Q: The target is a DinB-like domain-containing protein from Paenibacillus: MNYSHFAKQLDITRGNLYKVLESVSETSADKQPVGFSNTIRWNVGHILTVAEMFIFNNLQTSGLPKEYTSLFAPGTKPSDWTGELIPLSTLLAQLQDQVVRIKQHVEIYSDETLPEPLKLGPVLQLNSMGEVCNLALYHEAMHTGFIHALKRIV

The starting antibody Fv is: VH: QVQLVQSGAEVKKPGSSVKVSCKASGGDIKKYLDSWVRQAPGQGLEYLGWIIIHNGRTKYNEKFKGRVTITADKSTSTAYMELSSLRSEDTAVYYCARAKRPFLDLDGLKYWGQGTMVTVSS VL: DVVMTQSPLSLPVTLGQPASISCRSSQSVENWLGTTYLYWFQQRPGQSPRRLIYKVSNRDSGVPDRFSGSGSGTDFTLKISRVEAEDVGVYYCMQNYDIPTTFGQGTKLEIK

Predicted complex (target, then binder):
């Protein structure tokens, strides 16, 4: 397994996300059920933004507005948002473009050793772009499952 | 070991276009990002934009939006920068510079071409 | 755009003496993992720029160890411990974190 296996898995995972979102309206995307600290819109933006942060960790090469970090990065929440919301249709278009950019990047750089290991907490250490891309894929699948649960109760 | 050779000096009239080439020898160029930087006489360095050689994806300094086009031919390890609607202020030495584009690191304009003088005068 | 401000802009130095060049960025050029995209270049008269230092403090291969970089946050420094005649030229700091890439104004180093 290498680039071709990752690309297929990304298509499956991102495709499942698109399918879950087919019946989500702009209004239902912002509903926050009792006991939940976020929304469908936040989770979609979070998937998009965290993948960008992990894979394109330099504003020079990022394809997203830099404001997305303050809206969607870990530790953010919808209740802190001010101003106009990012349309769900905009986030979906950005997700589709990001798949293309990730595939192009992984095709060339998946075997690159990181200049410094990526340390996430005291135990987890990633040493290559491929490991980072696999983590981004895992993270997306987890949040897609969370969106699916939210969708059933909004 | 990567060496960059640029096309020769050009004299252009205002309103015309110029296309500068940058050819690499040595190294594995498919992982490289080609950047373009200019220097007006007696002035500092100004960034124009970049291209990823392998896939043709570009990004430009907004200052030059609509006037600069960067392209590449990966089979010959050559990048091209075209600047249109030339003005006298565009008189400068134009450099290409390349670096690997690792995950967390744009390797920061490591390899430089010799520069191409572009003179815009009537 | 991130503005890079160098000081001094002109630096006359006696041979064998130390030299120090300051660079300040108008905003952070550090990613969320702590990597700082700050670089130093030397341009000798009539030549293309040459990278000396990458990511604040890492000296390129072939760069003499009398050159060193340091700094954090928005304040960075290039030092030459003992200036030699071959060090004459213009020195630039650069950030390569945010679009567009931007350079300092340059510091012209001259021998007194």
């Amino acid at each position: 397994m290498n680039y071709s296996h990752f690309a297929k898995q990304l298509d499956i995972t991102r495709g499942n996300l698109y399918k879950v979102l087919e019946s989500v309206s702009e209004t239902s995307a912002d509903k926050q059920p009792v006991g939940f600290s976020n929304t469908i819109r936040w989770n979609v933006g979070h998937i998009l933004t965290v993948a960008e942060m992990f894979i394109f960790n330099n504003l020079q090469t990022s394809g997203l507005p830099k404001e997305y970090t303050s809206l969607f990065a870990p530790g953010t929440k919808p209740s802190d948002w001010t101003g106009e919301l990012i349309p769900l249709s905009t986030l979906l278009a950005q997700l589709q473009d990001q798949v293309v950019r990730i595939k192009q990047h992984v095709e060339i750089y998946s075997d690159e050793t990181l200049p410094e290991p990526l340390k996430l907490g005291p135990v987890l250490q990633l040493n290559s772009m491929g490991e980072v891309c696999n983590l981004a894929l895992y993270h997306e699948a987890m949040h897609t499952g969370f969106i699916h649960a939210l969708k059933r109760i909004v | 070991q990567v060496q960059l050779v640029q096309s020769g000096a050009e004299v252009k009239k205002p309103g015309s276009s110029v296309k500068v080439s940058c050819k690499a020898s040595g190294g594995d160029i498919k992982k490289y990002l080609d950047s373009w930087v200019r220097q007006a006489p007696g002035q500092g360095l100004e960034y124009l934009g970049w291209i990823i050689i392998h896939n043709g994806r570009t990004k430009y300094n907004e200052k030059f939006k609509g006037r600069v086009t960067i392209t590449a031919d990966k089979s010959t390890s050559t990048a091209y920068m075209e600047l249109s609607s030339l003005r006298s202020e565009d008189t400068a030495v134009y450099y290409c510079a390349r670096a690997k584009r690792p995950f967390l690191d744009l390797d920061g304009l490591k390899y430089w071409g010799q520069g191409t003088m572009v003179t815009v005068s009537s | 755009d991130v503005v890079m401000t160098q000081s001094p802009l002109s630096l006359p130095v006696t041979l064998g003496q130390p030299a120090s060049i300051s660079c300040r960025s108008s905003q952070s050029v550090e990613n969320w993992l702590g990597t700082t995209y700050l670089y130093w270049f030397q341009q000798r008269p009539g030549q293309s720029p040459r990278r000396l230092i990458y990511k604040v403090s890492n000296r390129d291969s072939g760069v003499p160890d009398r050159f060193s970089g340091s700094g954090s946050g928005t304040d960075f420094t290039l030092k030459i411990s003992r200036v030699e005649a071959e060090d004459v030229g213009v020195y630039y700091c650069m950030q390569n974190y945010d679009i567009p890439t931007t350079f300092g104004q340059g510091t012209k180093l001259e021998i007194k």

A: All structures here are computed, so every effect on binding is a prediction rather than a measurement.

Q: With each chain numbered sequentially, light Tyr97 in CDR-L3 rests against target Asn58 and Leu59 and pairs its backbone with Leu59 and Gln60. With Y97Q alone, does binding stay the same?

A: Yes, it is predicted to stay about the same. Glutamine loses the Leu59 packing but keeps the Asn58 contact and the backbone hydrogen bonds, which probably matter more than the ring. The starting Fv remains the working design.

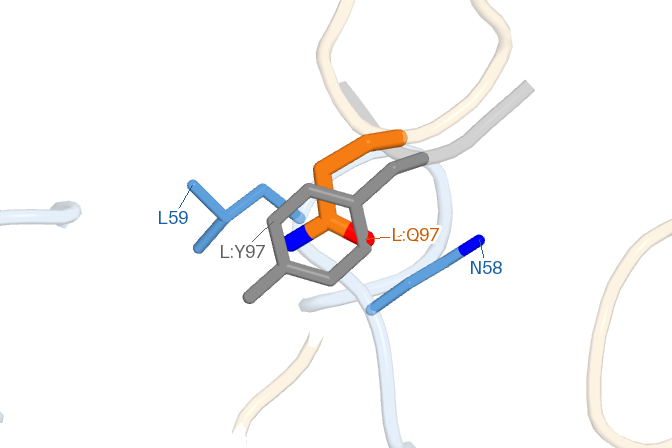
Light Y97Q beside target Asn58 and Leu59, with the old side chain gray, the new one orange and target residues blue. These views use one predicted model apiece and draw its polar contacts as dashes; the text goes by what most predictions agree on, which may be fewer bonds.

Q: Heavy Asn55 in CDR-H2 grazes target Gln104. Is the target bound less tightly after N55S?

A: No, more tightly, according to the prediction. Serine also only grazes Gln104, so local contacts do not explain the gain. Elsewhere, heavy Pro102 meets target Glu112 and light Asn31 bonds to the target Asn57 backbone, while heavy Trp50 and Phe103 lose some packing. N55S enters the working design.

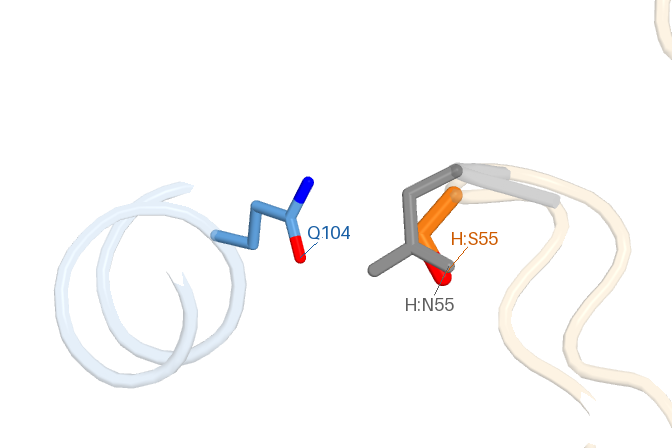
Heavy N55S with target Gln104.

Q: Heavy Asp105 in CDR-H3 lightly brushes target Pro115. True or false: the D105A design and the working design bind about equally?

A: False; D105A is predicted to bind worse. Alanine makes no lasting target contact, and heavy Lys59 loses a hydrogen bond to the target Gln60 backbone, although other packing appears. Aspartate may help shape the loop, but the contacts leave the cause unclear. Asp105 stays.

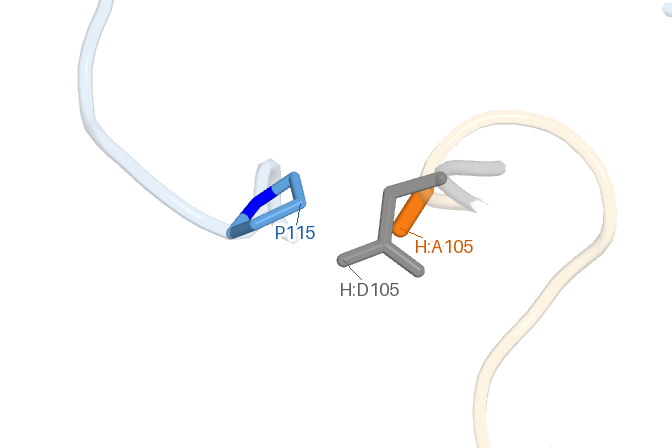
Heavy D105A with target Pro115.

Q: Heavy Pro102 in CDR-H3 lies against target Glu112. Does the P102T design bind more tightly or more loosely than the working design?

A: Far more tightly, by prediction. Threonine itself only skims target His105 and Tyr109, but its neighbors sit differently than at the start. Heavy Phe103 now reaches target His105, Val106, Tyr109 and Cys133, and heavy Leu104 reaches target Leu114, Leu118 and Val132. Removing proline's backbone constraint plausibly lets the loop settle into this largely hydrophobic surface. P102T is carried forward.

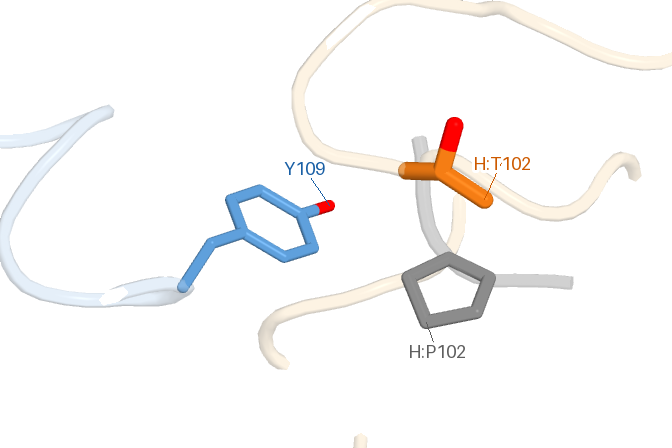
Heavy P102T with target Tyr109, the old binder laid onto the new pose.

Q: Heavy Lys59 in CDR-H2 hydrogen-bonds to the backbone of target Ser62. What is the expected outcome of K59W?

A: Probably diminished binding. Tryptophan finds no stable partner on the target. Lysine's flexible chain can bring its amino group to a backbone carbonyl, a reach that the bulky ring apparently cannot reproduce. Lys59 stays.

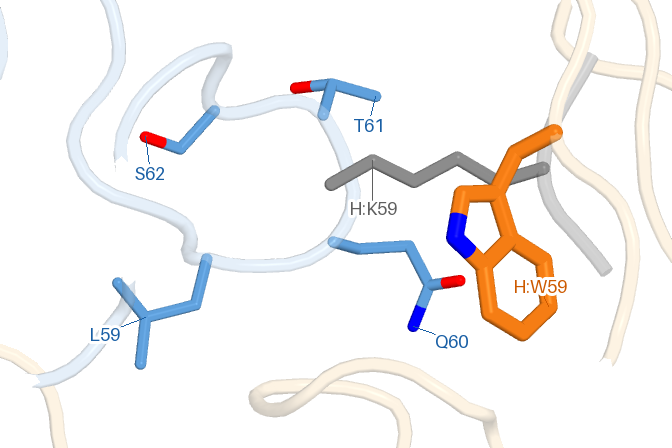
Heavy K59W with target Leu59, Gln60, Thr61 and Ser62.

Q: Heavy Leu104 in CDR-H3 touches target Leu114, Leu118 and Val132, and its backbone bonds to Asn57. If L104E is the only difference, does binding remain the same?

A: No, predicted binding falls sharply. Glutamate keeps the backbone bond and lies against target Pro115 and Leu118, but leaves Leu114 and Val132. A carboxylate is costly to bury among nonpolar side chains, which likely explains the loss. Leu104 is retained.

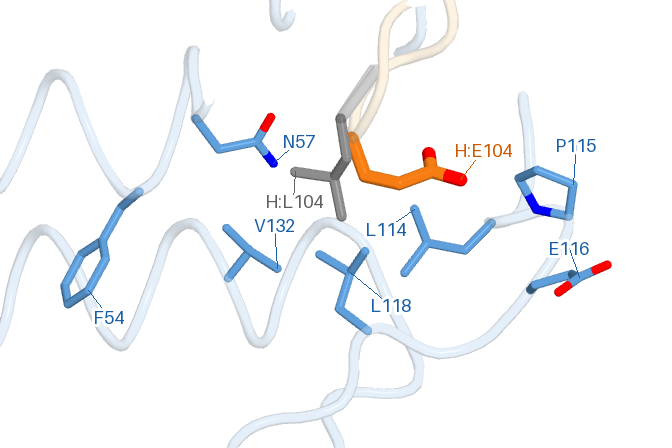
Heavy L104E with target residues including Asn57, Leu114, Pro115, Leu118 and Val132.

Q: Light Trp32 in CDR-L1 sits against target Met53, Phe54 and Leu120, hydrogen-bonding to Asn57 and the Met53 backbone. Is the target held less tightly after W32Y?

A: No, about equally tightly in the prediction. Tyrosine gives up those bonds and the Leu120 contact, but covers target Met53, Phe54 and Asn57. A smaller aromatic ring seems sufficient here. The working design keeps Trp32.

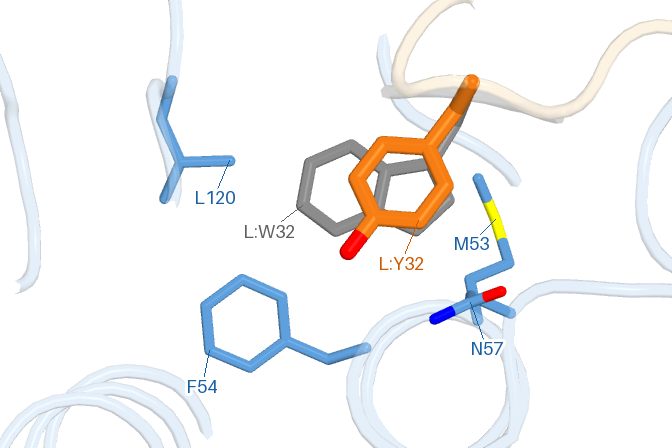
Light W32Y with target Met53, Phe54, Asn57 and Leu120.

Q: Light Tyr37 in CDR-L1 leans on target Asn58. True or false: Y37T leaves binding about equal?

A: True, as modelled. The shorter threonine has no steady hold on the target, while light Asn31 and Trp32 rearrange their contacts around target Asn57. The ring's contact appears dispensable, or those shifts compensate. The substitution is not adopted.

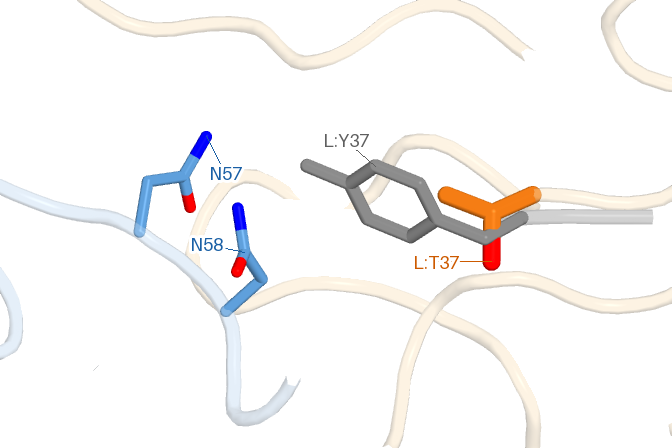
Light Y37T with target Asn57 and Asn58.

Q: Light Asn96 in CDR-L3 hydrogen-bonds to target Gln60. Does N96S make binding tighter or looser?

A: Neither; it is expected to bind about as well. Serine bonds to Gln60 through its backbone, suggesting that this link can be made without the asparagine side chain. The working design is unchanged.

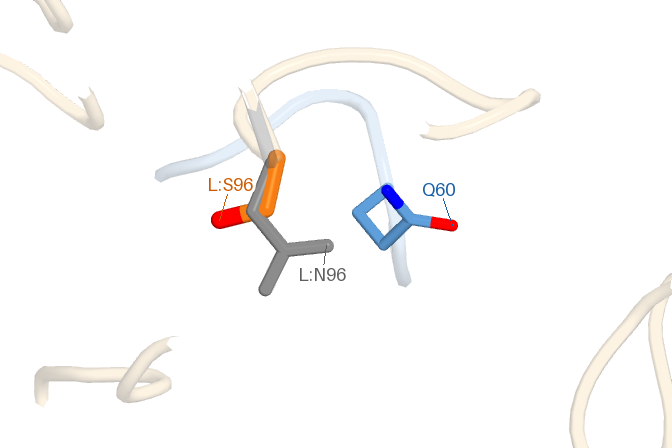
Light N96S with target Gln60.

Q: Heavy Phe103 in CDR-H3 contacts target His105, Val106, Tyr109, Met129, Val132 and Cys133, and its backbone bonds to His105. What outcome is expected from F103E?

A: Weaker binding is predicted. The backbone bond and Tyr109 contact survive, but glutamate exchanges the other packing for target Glu112, Leu114 and Pro115. Vacating a hydrophobic patch and placing a negative charge near Glu112 probably both contribute. Phe103 stays.

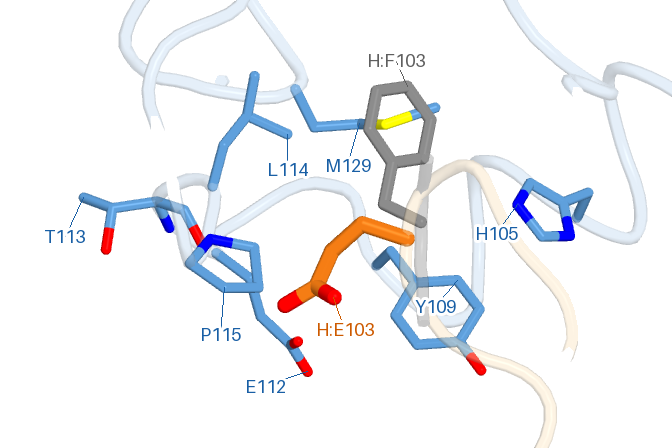
Heavy F103E with target residues including His105, Tyr109, Glu112, Leu114 and Met129.

Q: Heavy Thr102 in CDR-H3 just reaches target His105 and Tyr109. With T102E as the sole substitution, does binding hold steady?

A: Yes, computed binding is about the same, although glutamate sits near the like-charged target Glu112. That two such different residues perform similarly suggests the earlier gain comes from removing proline more than from threonine's own chemistry. Thr102 is kept.

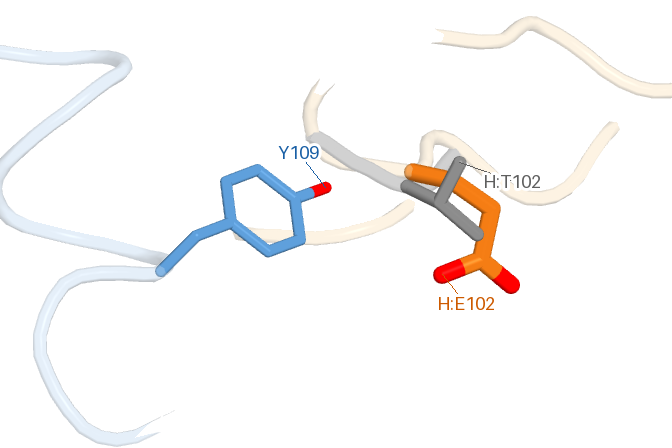
Heavy T102E with target Tyr109.

Q: Light Ile99 in CDR-L3 touches target Gln60, and its backbone bonds to target Lys66. Does I99T loosen binding?

A: No, predicted binding is about as tight. Threonine makes only glancing contact with target Leu59, Gln60 and Lys66, so isoleucine's interactions seem to add little. Ile99 remains in the working design.

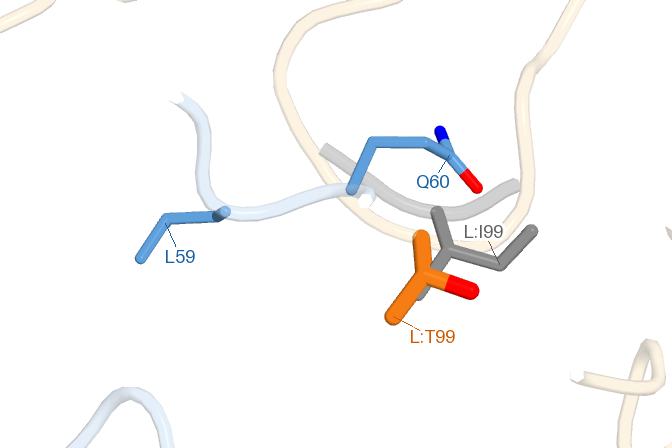
Light I99T with target Leu59 and Gln60.

Q: Light Asn31 in CDR-L1 hydrogen-bonds to the backbone of target Asn57. The claim is that the N31S design binds about as well as the working design. True or false?

A: True, by prediction. Serine touches and hydrogen-bonds to Asn57. Light Trp32 loses its hydrogen bonds, while new contacts form around target Asn57 and Asn58, so the changes may offset each other. Asn31 stays.

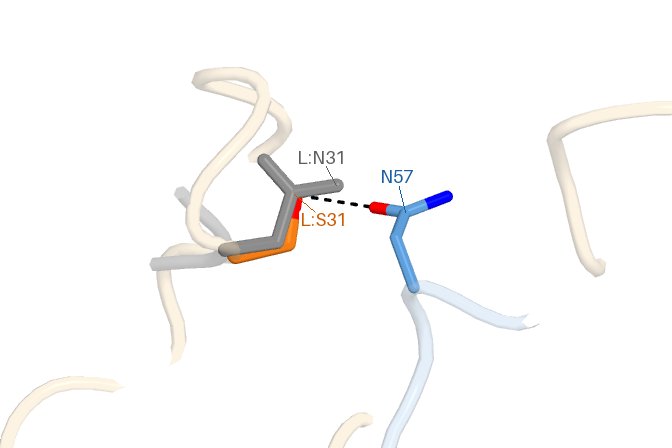
Light N31S with target Asn57.

Q: Returning to light Ile99, with its contacts to target Gln60 and Lys66, what is expected of I99V?

A: Probably unchanged binding. Valine, one carbon smaller, still rests against Gln60, although the bond to Lys66 disappears. Together with threonine, it suggests that this position tolerates smaller branched residues. I99V is not carried forward.

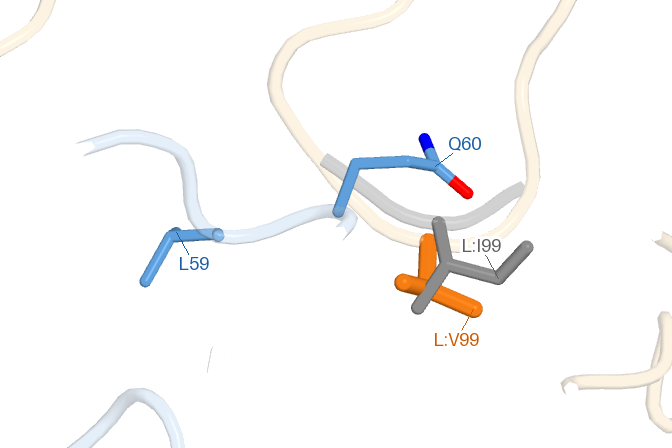
Light I99V with target Leu59 and Gln60.

Q: Which design is best overall?

A: The one carrying heavy N55S and P102T, which is predicted to bind far better than the start and has a confidently modelled interface: VH: QVQLVQSGAEVKKPGSSVKVSCKASGGDIKKYLDSWVRQAPGQGLEYLGWIIIHSGRTKYNEKFKGRVTITADKSTSTAYMELSSLRSEDTAVYYCARAKRTFLDLDGLKYWGQGTMVTVSS VL: DVVMTQSPLSLPVTLGQPASISCRSSQSVENWLGTTYLYWFQQRPGQSPRRLIYKVSNRDSGVPDRFSGSGSGTDFTLKISRVEAEDVGVYYCMQNYDIPTTFGQGTKLEIK

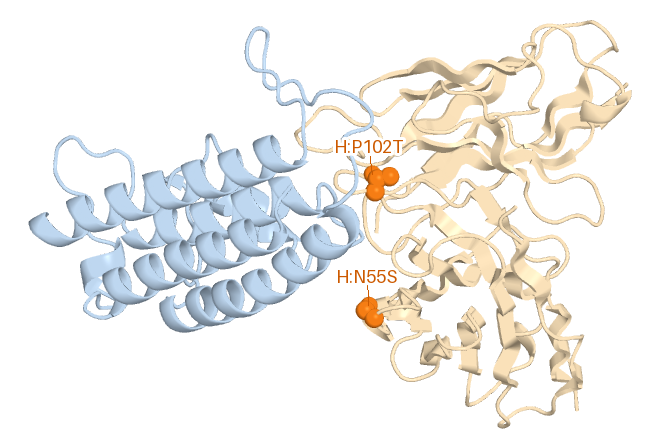
The whole final complex, with the target pale blue, the binder pale orange and side chains that differ from the start as orange spheres.

Q: What does this target want from a binder?

A: The predictions favor hydrophobic side chains in CDR-H3: heavy Phe103 against target Val106, Tyr109 and Met129, and heavy Leu104 against target Leu114, Leu118 and Val132. At heavy position 102, they prefer threonine or glutamate to proline. They also favor heavy Lys59 as a donor to the target Ser62 backbone, and heavy Ser55 and Asp105 for less clear reasons.

The light chain supplies an aromatic ring at position 32 against target Met53 and Phe54, plus hydrogen bonds along target Asn57 to Gln60. It tolerates each single substitution tried, without a clear predicted gain. The predictions argue against glutamate at heavy 103 and especially 104, proline at heavy 102, tryptophan at heavy 59 and alanine at heavy 105.